Biochemist: Which surface of the target does this 63-residue minibinder cover?

The target is a bacterial 3-oxoacyl-(acyl-carrier-protein) reductase of rhamnolipid biosynthesis: MDTSTLFSLDGRVALVTGGSRGIGRMIAEGLLQQGARVYITARKAEACDAAAAELSAYGPCVSLPADVSTTTGIADLVARLVEREPVLDILVNNAGAAWGAPIDEFPESGWDKVMDVNLKAPFFLTQALLPQLRAATRTRPAKVINIASIDGISPNPWETYSYHASKAGIIHLTKKMALRLAPEGIVVSAIAPGAFASDMNRAARDQADEVVAGIPARRIGEPEDMAAAAIYLASRAGDYVVGSTLVVDGGVAYARG

The starting binder is: MTLLERAIAALEQSDDPETRELARHMRKQVERIAGKVSGEGSFRYLQIMSESSDDLDEFLREN

Computed backbone of the complex, before any changes:
């Protein structure tokens, strides 16, 4: 057993949706630093291009702006990726949306938008990329990692009905797709994040004591916490982690008391 | 004013109708339940709502 290579991503090709900011950017950086070539996509081209330029300090990073909420947007993204990469080793479905409204007024548009991005897109993007994911299995297992949320496990009082449903849905859909694809060498898993220190800055620091009081670990998650989880699942180390959801939340969902 | 209330006020002034509608719904949430959730819960609410609003994301980066 050679532990020096368990977490290496040398020579892997990855696509990260929602990779221009937040959790997706933390994941993209971590994959780059482990040796992967990373494609990021996001809806806003300028922000996506800028993020890829900054991430290029860590390894080969390419911007492919797209709207994955529609099958047309997915087809366009896939066509552009396939021109560059016949093999895809790692797919991270991280693009997300949320909507909050009182139950009496929750609009259909807030339902559809969130379901399209958080639940429908991971399924249809994975489906469209199956040829490239299967091509990767000739060398090593391909990886699909769905970014859920602890809101898909433990509800809270915020009236984000479609978000809660979509994140619970993707956790179960992960198991279903894992069942079908594991025999082909495609490992499907999920991460359920809690609170992470992303692009929020001064105001988050000003309220830090109140925030961390509700977290058993007494801190907000850092980019390293998210990158470690993604690297584990994406690498050789994750080959036997099939259909599972890794909760990365400082204990909020399961260890609060 | 809390960060959440300041964010909502900023979004209410957006020239984007979808952003203003989001702000309206967020304000109703604050009025009903903000005092009943932890600071962690409010932080995560802003985190996930920023996935759907460039204006909110920008506000949080700058404030």
């Amino acid at each position: 057993m050679d532990t020096s290579t368990l977490f290496s991503l040398d020579g892997r090709v990855a696509l990260v949706t929602g990779g221009s900011r937040g959790i997706g950017r933390m994941i993209a950086e971590g994959l780059l630093q482990q040796g992967a070539r990373v494609y990021i996509t996001a809806r806003k081209a300028e922000a996506c291009d800028a993020a890829a330029a900054e991430l290029s300090a860590y390894g080969p990073c390419v911007s492919l702006p797209a709207d994955v909420s529609t099958t047309t947007g997915i087809a366009d993204l896939v066509a552009r990726l396939v021109e560059r990469e016949p093999v895809l080793d790692i797919l991270v479905n991280n693009a997300g949306a949320a909507w909050g409204a009182p139950i009496d007024e929750f609009p259909e548009s807030g339902w559809d938008k969130v379901m399209d991005v958080n639940l429908k897109a991971p399924f249809f993007l994975t489906q469209a990329l199956l040829p490239q994911l299967r091509a990767a299995t000739r060398t090593r297992p391909a990886k699909v990692i769905n970014i859920a949320s602890i809101d898909g496990i433990s509800p809270n009082p915020w009236e984000t009905y479609s978000y809660h449903a979509s994140k619970a849905g993707i956790i179960h859909l992960t198991k279903k797709m894992a069942l079908r694809l594991a025999p082909e060498g495609i490992v499907v898993s999920a991460i359920a994040p809690g609170a992470f220190a992303s692009d929020m800055n001064r105001a988050a620091r000003d309220q830090a004591d109140e925030v961390v009081a509700g977290i058993p670990a007494r801190r907000i998650g850092e980019p390293e916490d998210m990158a470690a989880a993604a690297i584990y699942l994406a690498s050789r180390a994750g080959d036997y982690v099939v259909g599972s959801t890794l909760v990365v939340d400082g204990g909020v969902a399961y260890a609060r008391g | 004013m809390t960060l959440l209330e300041r964010a909502i006020a900023a979004l209410e002034q957006s020239d984007d109708p979808e952003t203003r509608e989001l702000a309206r719904h967020m304000r109703k949430q604050v009025e009903r339940i903000a005092g009943k959730v932890s600071g962690e819960g409010s932080f995560r609410y802003l985190q996930i709502m920023s996935e759907s609003s460039d204006d909110l994301d920008e506000f949080l980066r700058e404030n």

Structural biologist: Mostly loops. Binder helix 2 lies across the target's W99 to P102 and P157 to E159. Helix 3 reaches target D151, Y163 and a largely nonpolar patch around F196, M200 and V211, while helix 4 meets target R21, K44 and D199. All structures and outcomes here are model predictions, and experiments might show otherwise. Each trial mutates the reference, meaning the best design so far.

Biochemist: Trial 1 makes Q29N and E51Y. Q29 touches target W158 and hydrogen-bonds to E159's backbone; E51 grazes target R21, G96, A97 and Y163. Would the binder bind better or worse?

Structural biologist: Neither, it is predicted to be similar. N29 preserves the glutamine's contacts, and Y51 rests against target R21, G96 and A97, apparently for no net gain.

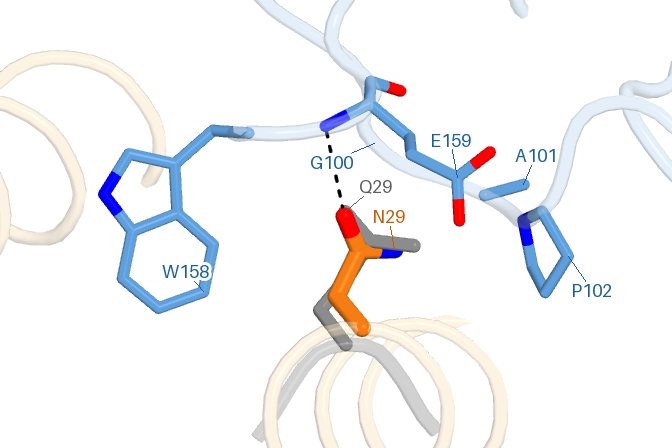
Q29N near target W158 and E159, with the old side chain gray, the new one orange and target residues blue. The close-ups each come from a single predicted structure, whose polar contacts are dashed; the text counts only contacts that most of the models share.

Biochemist: Trial 2 combines F43Y and I48V. F43 sits among target A195, F196, M200, A204, V211 and I220; I48 touches target A98 and Y163. How would you characterise the effect?

Structural biologist: Very unfavourable: predicted binding suffers badly, and no reliable pose emerges. A hydroxyl may be costly in F43's nonpolar surroundings, but the mutations aren't separated here.

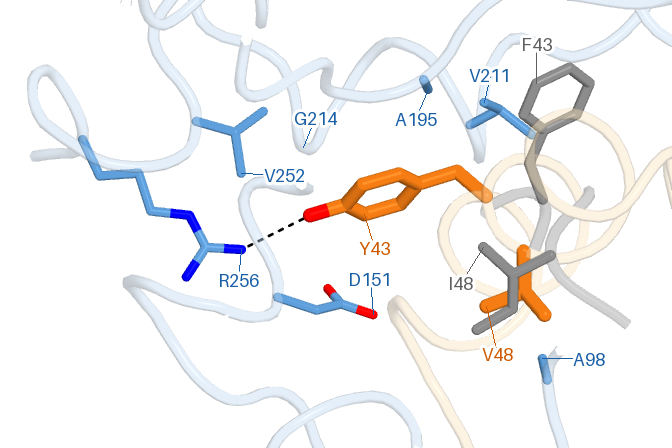
F43Y and I48V, with target A98, D151, A195 and V211.

Biochemist: Trial 3 is E40L, at a glutamate lying against target G214, I215 and V252. Does that leave binding better or worse than the reference?

Structural biologist: Neither; modelled binding looks about equal. Leucine also reaches target V211, but the extra nonpolar contact seems to buy little.

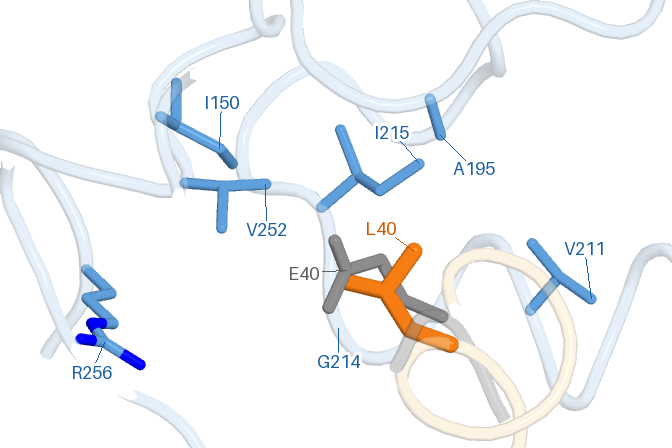
E40L beside target V211, G214, I215 and V252.

Biochemist: Trial 4 is I33Y, where isoleucine contacts target P157 and W158. Does it hurt or help?

Structural biologist: Neither, by prediction. The longer tyrosine extends to target E159 without a clear benefit in this design, so the reference stays.

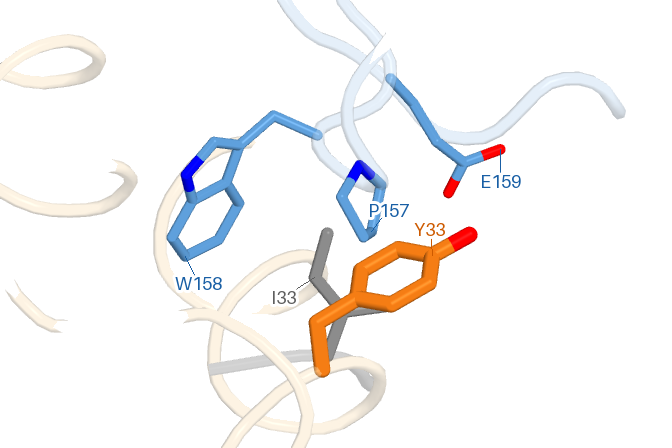
I33Y with target P157, W158 and E159.

Biochemist: Trial 5 is Y45N. The tyrosine leans on target W158 and T160. What is the impact on the bound state?

Structural biologist: It is predicted to be severely destabilised, with no dependable placement of the binder. Asparagine is small and polar, and probably cannot replace a broad ring against the target's tryptophan.

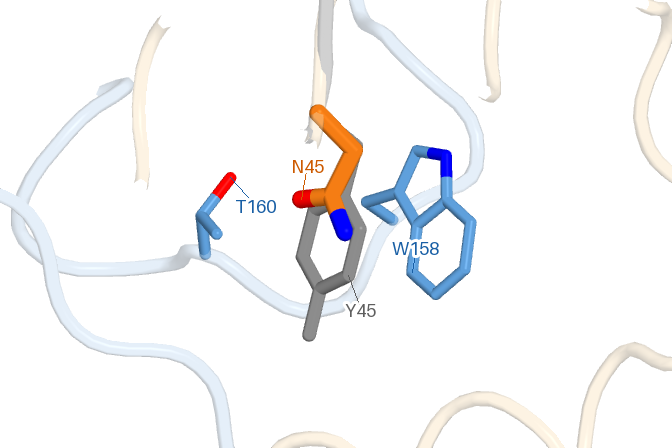
Y45N next to target W158 and T160.

Biochemist: Trial 6 pairs H25F with Y45F. H25 touches target W99 and A101, and Y45 still meets target W158 and T160. Better or worse?

Structural biologist: Better, the model says, and both mutations enter the reference. F25 shifts onto target A101, P102, E105 and P107, while F45 keeps the tyrosine's partners. Less polar rings may be easier to bury here, though neither can take sole credit.

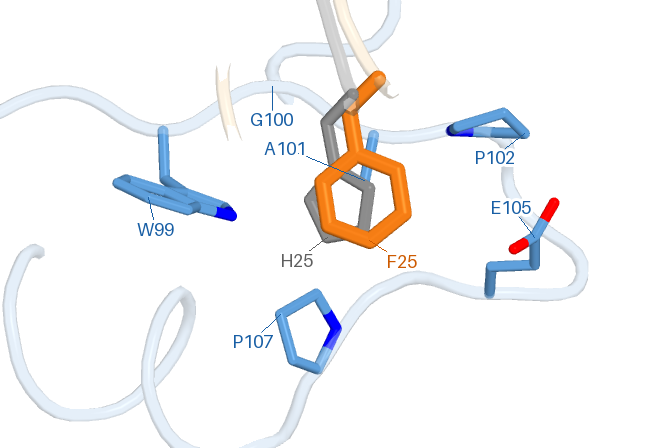
H25F along target W99, A101, P102, E105 and P107.

Biochemist: Trial 7 is R61W, at an arginine now touching target M200. Characterise its effect.

Structural biologist: Unfavourable: computed binding weakens. The tryptophan lies against target D199 instead. A positive side chain plausibly suits that acidic neighbour better than a bulky neutral ring does.

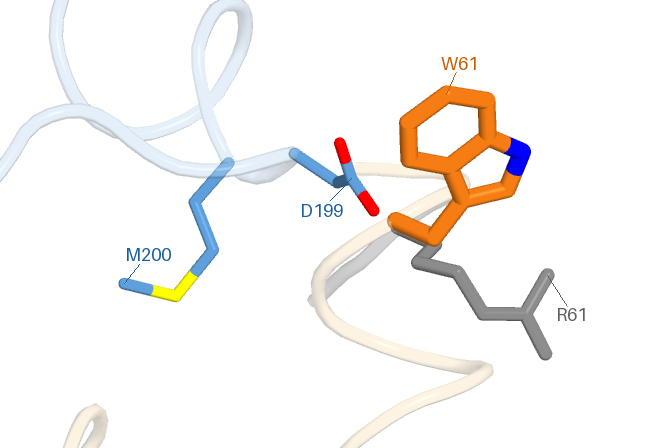
R61W near target D199 and M200.

Biochemist: Trial 8 brings K28Q and I48D. K28 touches target P102 and forms a salt bridge with E105; I48 contacts target A98 and Y163. Where does that leave us against the reference?

Structural biologist: Worse, in the prediction. Q28 loses the salt bridge and only brushes target P102. D48 hydrogen-bonds to target Y163 but puts negative charge near D151. Either the lost attraction or the new repulsion could be responsible.

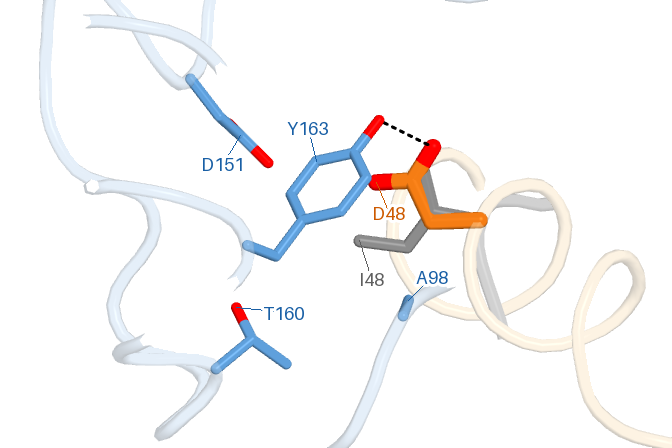
I48D among target A98, D151, T160 and Y163.

Biochemist: Trial 9 is E51A, shortening a glutamate that rests on target G96. Say whether it hurts or helps.

Structural biologist: Neither is expected. Alanine just skims target R21 and G96, suggesting that the glutamate contributes little in this reference.

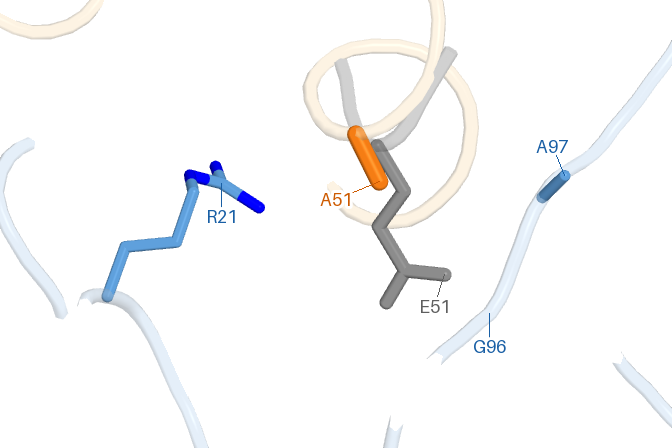
E51A with target R21, G96 and A97.

Biochemist: Trial 10 makes I48V and D57V. I48 touches target A98 and Y163, and D57 has a salt bridge with target R21. How does the bound state respond?

Structural biologist: It is stabilised in the model, and both are carried forward. V48 retains target Y163, while V57 contacts target R21 and D199. Removing a negative charge near D199 may outweigh the lost salt bridge, though that mutation isn't isolated. Since I48V is tolerated here, F43Y becomes the likelier culprit in trial 2.

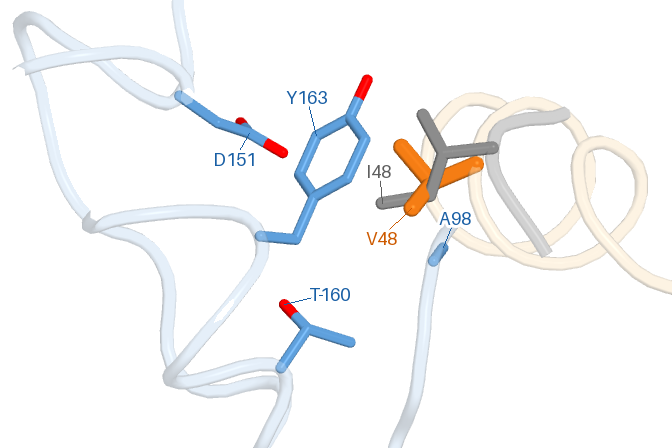
I48V with target A98, D151, T160 and Y163.

Biochemist: Trial 11 has F43I and F45L. F43 nestles against target A195, F196, A197, M200, V211 and I220, and F45 against target W158. Would binding be better or worse?

Structural biologist: Far worse, according to the prediction. I43 keeps only target M200 and V211, while L45 still touches W158. The smaller side chain probably underfills the patch around position 43, but losing the ring at 45 may also matter.

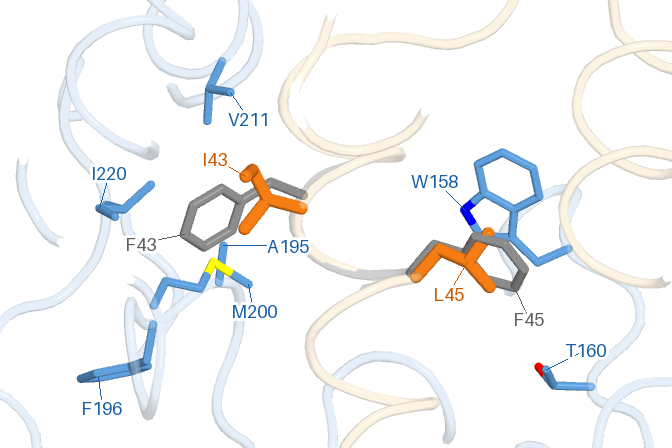
F43I and F45L, with target W158, F196, M200 and V211.

Biochemist: Trial 12 combines E18Q and M49Y. E18 has slight contact with target K113, as M49 does with target W99, G100 and T160. What is the effect?

Structural biologist: Strongly unfavourable for predicted binding. Q18 has no lasting partner. Y49 presses against target A98 to G100 and hydrogen-bonds to G100's backbone, yet binder V37 and G41 lose their hold on target W158. Perhaps the larger ring displaces the binder, although the lost charge could contribute.

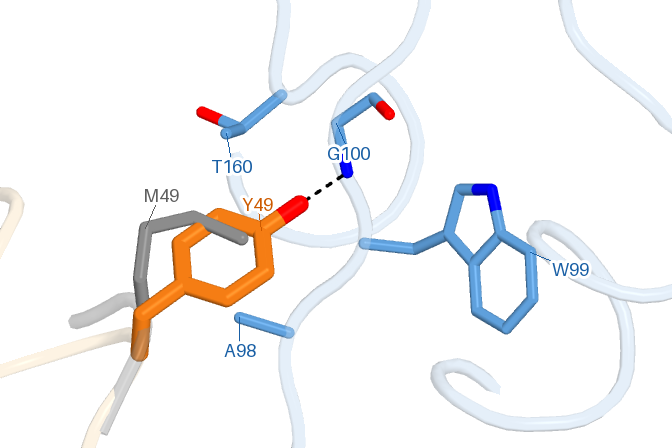
M49Y beside target A98, W99, G100 and T160.

Biochemist: Trial 13 is E51Q with L60M. E51 now touches target G96 and A97 and hydrogen-bonds to Y163; L60 contacts target D199 and M200. Better or worse than the reference?

Structural biologist: Worse, as modelled. Q51 keeps that hydrogen bond, and M60 moves to target M200 and A203. Elsewhere, binder F25 and Q29 lose interactions with target E159. The contacts don't reveal which mutation is responsible.

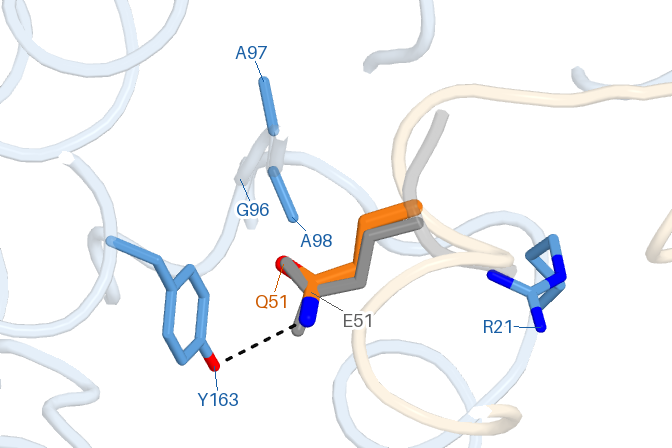
E51Q near target G96, A97 and Y163.

Biochemist: Trial 14 applies I33Y to the current reference, where I33 touches target P157 and W158. Does it hurt or help?

Structural biologist: It is predicted to help, and joins the reference. Tyrosine adds target E159, just as in trial 4, so its contacts don't explain the different outcome. Its value may depend on the mutations adopted since.

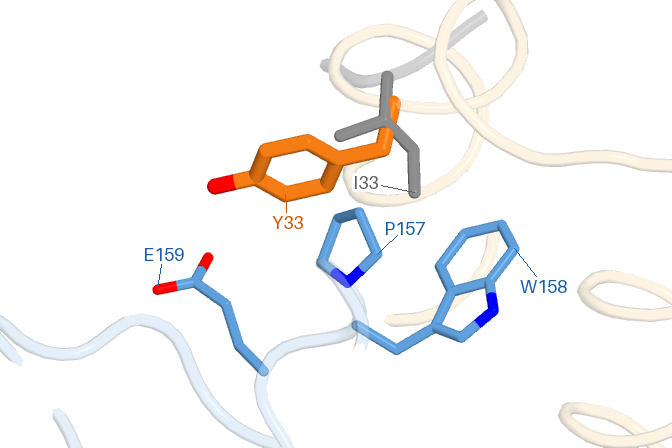
I33Y against target P157, W158 and E159.

Biochemist: Trial 15 makes Q29H and R61N. Q29 touches target W158 and hydrogen-bonds to E159, backbone included; R61 has a salt bridge and a backbone hydrogen bond with target D199. What happens to the bound state?

Structural biologist: The model has it greatly destabilised. H29 contacts target G100, A101, W158 and E159 without those hydrogen bonds, and N61 hardly reaches target D199 or M200. Binder Y33 also leaves target P157 and W158. Losing polar anchors on separate helices is a plausible cause.

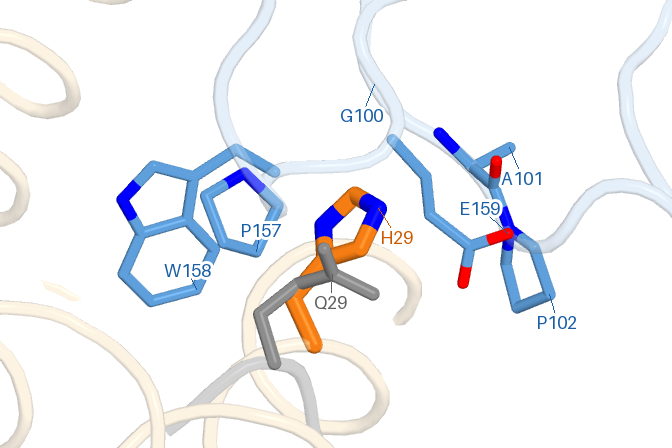
Q29H among target G100, A101, W158 and E159.

Biochemist: Trial 16 pairs E40L with S42Q. E40 touches target G214, I215 and V252 and now forms a salt bridge with R256; S42 grazes target W158. Would it bind better or worse?

Structural biologist: Neither, predicted binding is similar. L40 gives up the salt bridge and gains target V211, possibly an even trade, while Q42 remains peripheral. The reference is unchanged.

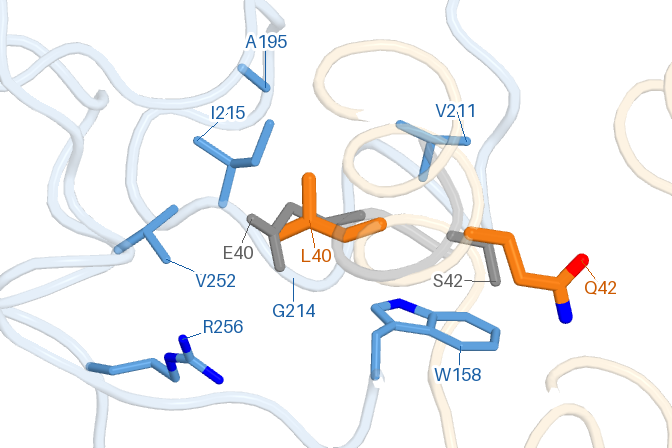
E40L and S42Q, with target W158, V211, I215 and R256.

Biochemist: Trial 17 makes F25L and E51I. F25 covers target G100, A101, P102 and E159; E51 touches target G96 and A97 and hydrogen-bonds to Y163. Characterise the effect.

Structural biologist: Very unfavourable in the prediction, with no trustworthy pose to inspect. Leucine offers less flat surface, and branched isoleucine might fit poorly at 51. Alanine's earlier tolerance there points tentatively toward F25L.

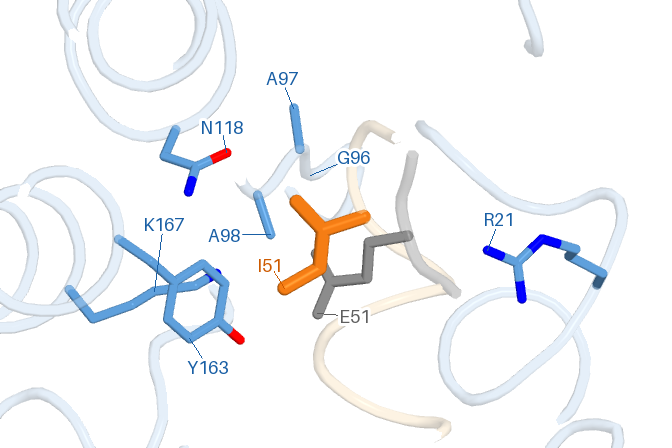
E51I laid onto the reference's pose, near target G96, A97 and Y163.

Biochemist: Which design is best overall?

Structural biologist: The one from trial 14, carrying H25F, I33Y, Y45F, I48V and D57V. It is predicted to bind far better than the start, with a confidently modelled interface.

Its sequence is: MTLLERAIAALEQSDDPETRELARFMRKQVERYAGKVSGEGSFRFLQVMSESSDDLVEFLREN

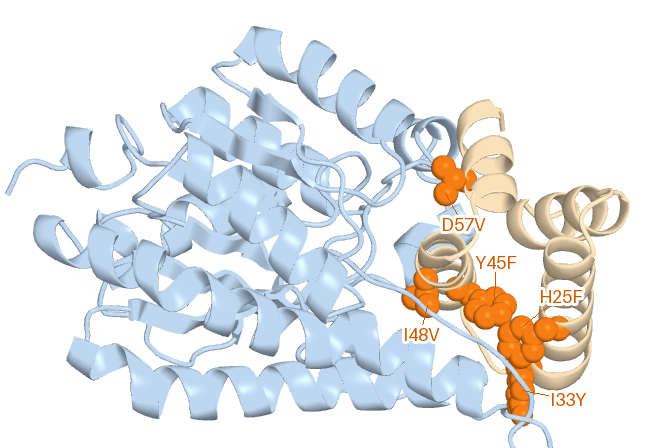
The final complex, with the target pale blue, the binder pale orange and side chains that differ from the start as orange spheres.

Biochemist: So what does this target want from a binder?

Structural biologist: The predictions favor aromatic rings: binder F43 in the patch around target F196, M200 and V211, F45 against target W158, F25 over target G100 to P102, and, in the later background, Y33 along target P157 to E159. They favor valines at 48 and 57 as a pair, and polar anchors from Q29 to target E159 and from R61 to target D199. Binder R44's salt bridge to target D151 and Q47's hydrogen bonds to the target backbone persist, though neither was varied. Position 40 accepts glutamate or leucine, and 51 tolerated alanine.

They argue against asparagine at 45 and tryptophan at 61. More tentatively, because these came in pairs, avoid tyrosine or isoleucine at 43, leucine at 25, histidine at 29, a bulky ring at 49, and negative charge at 48, close to the target's D151.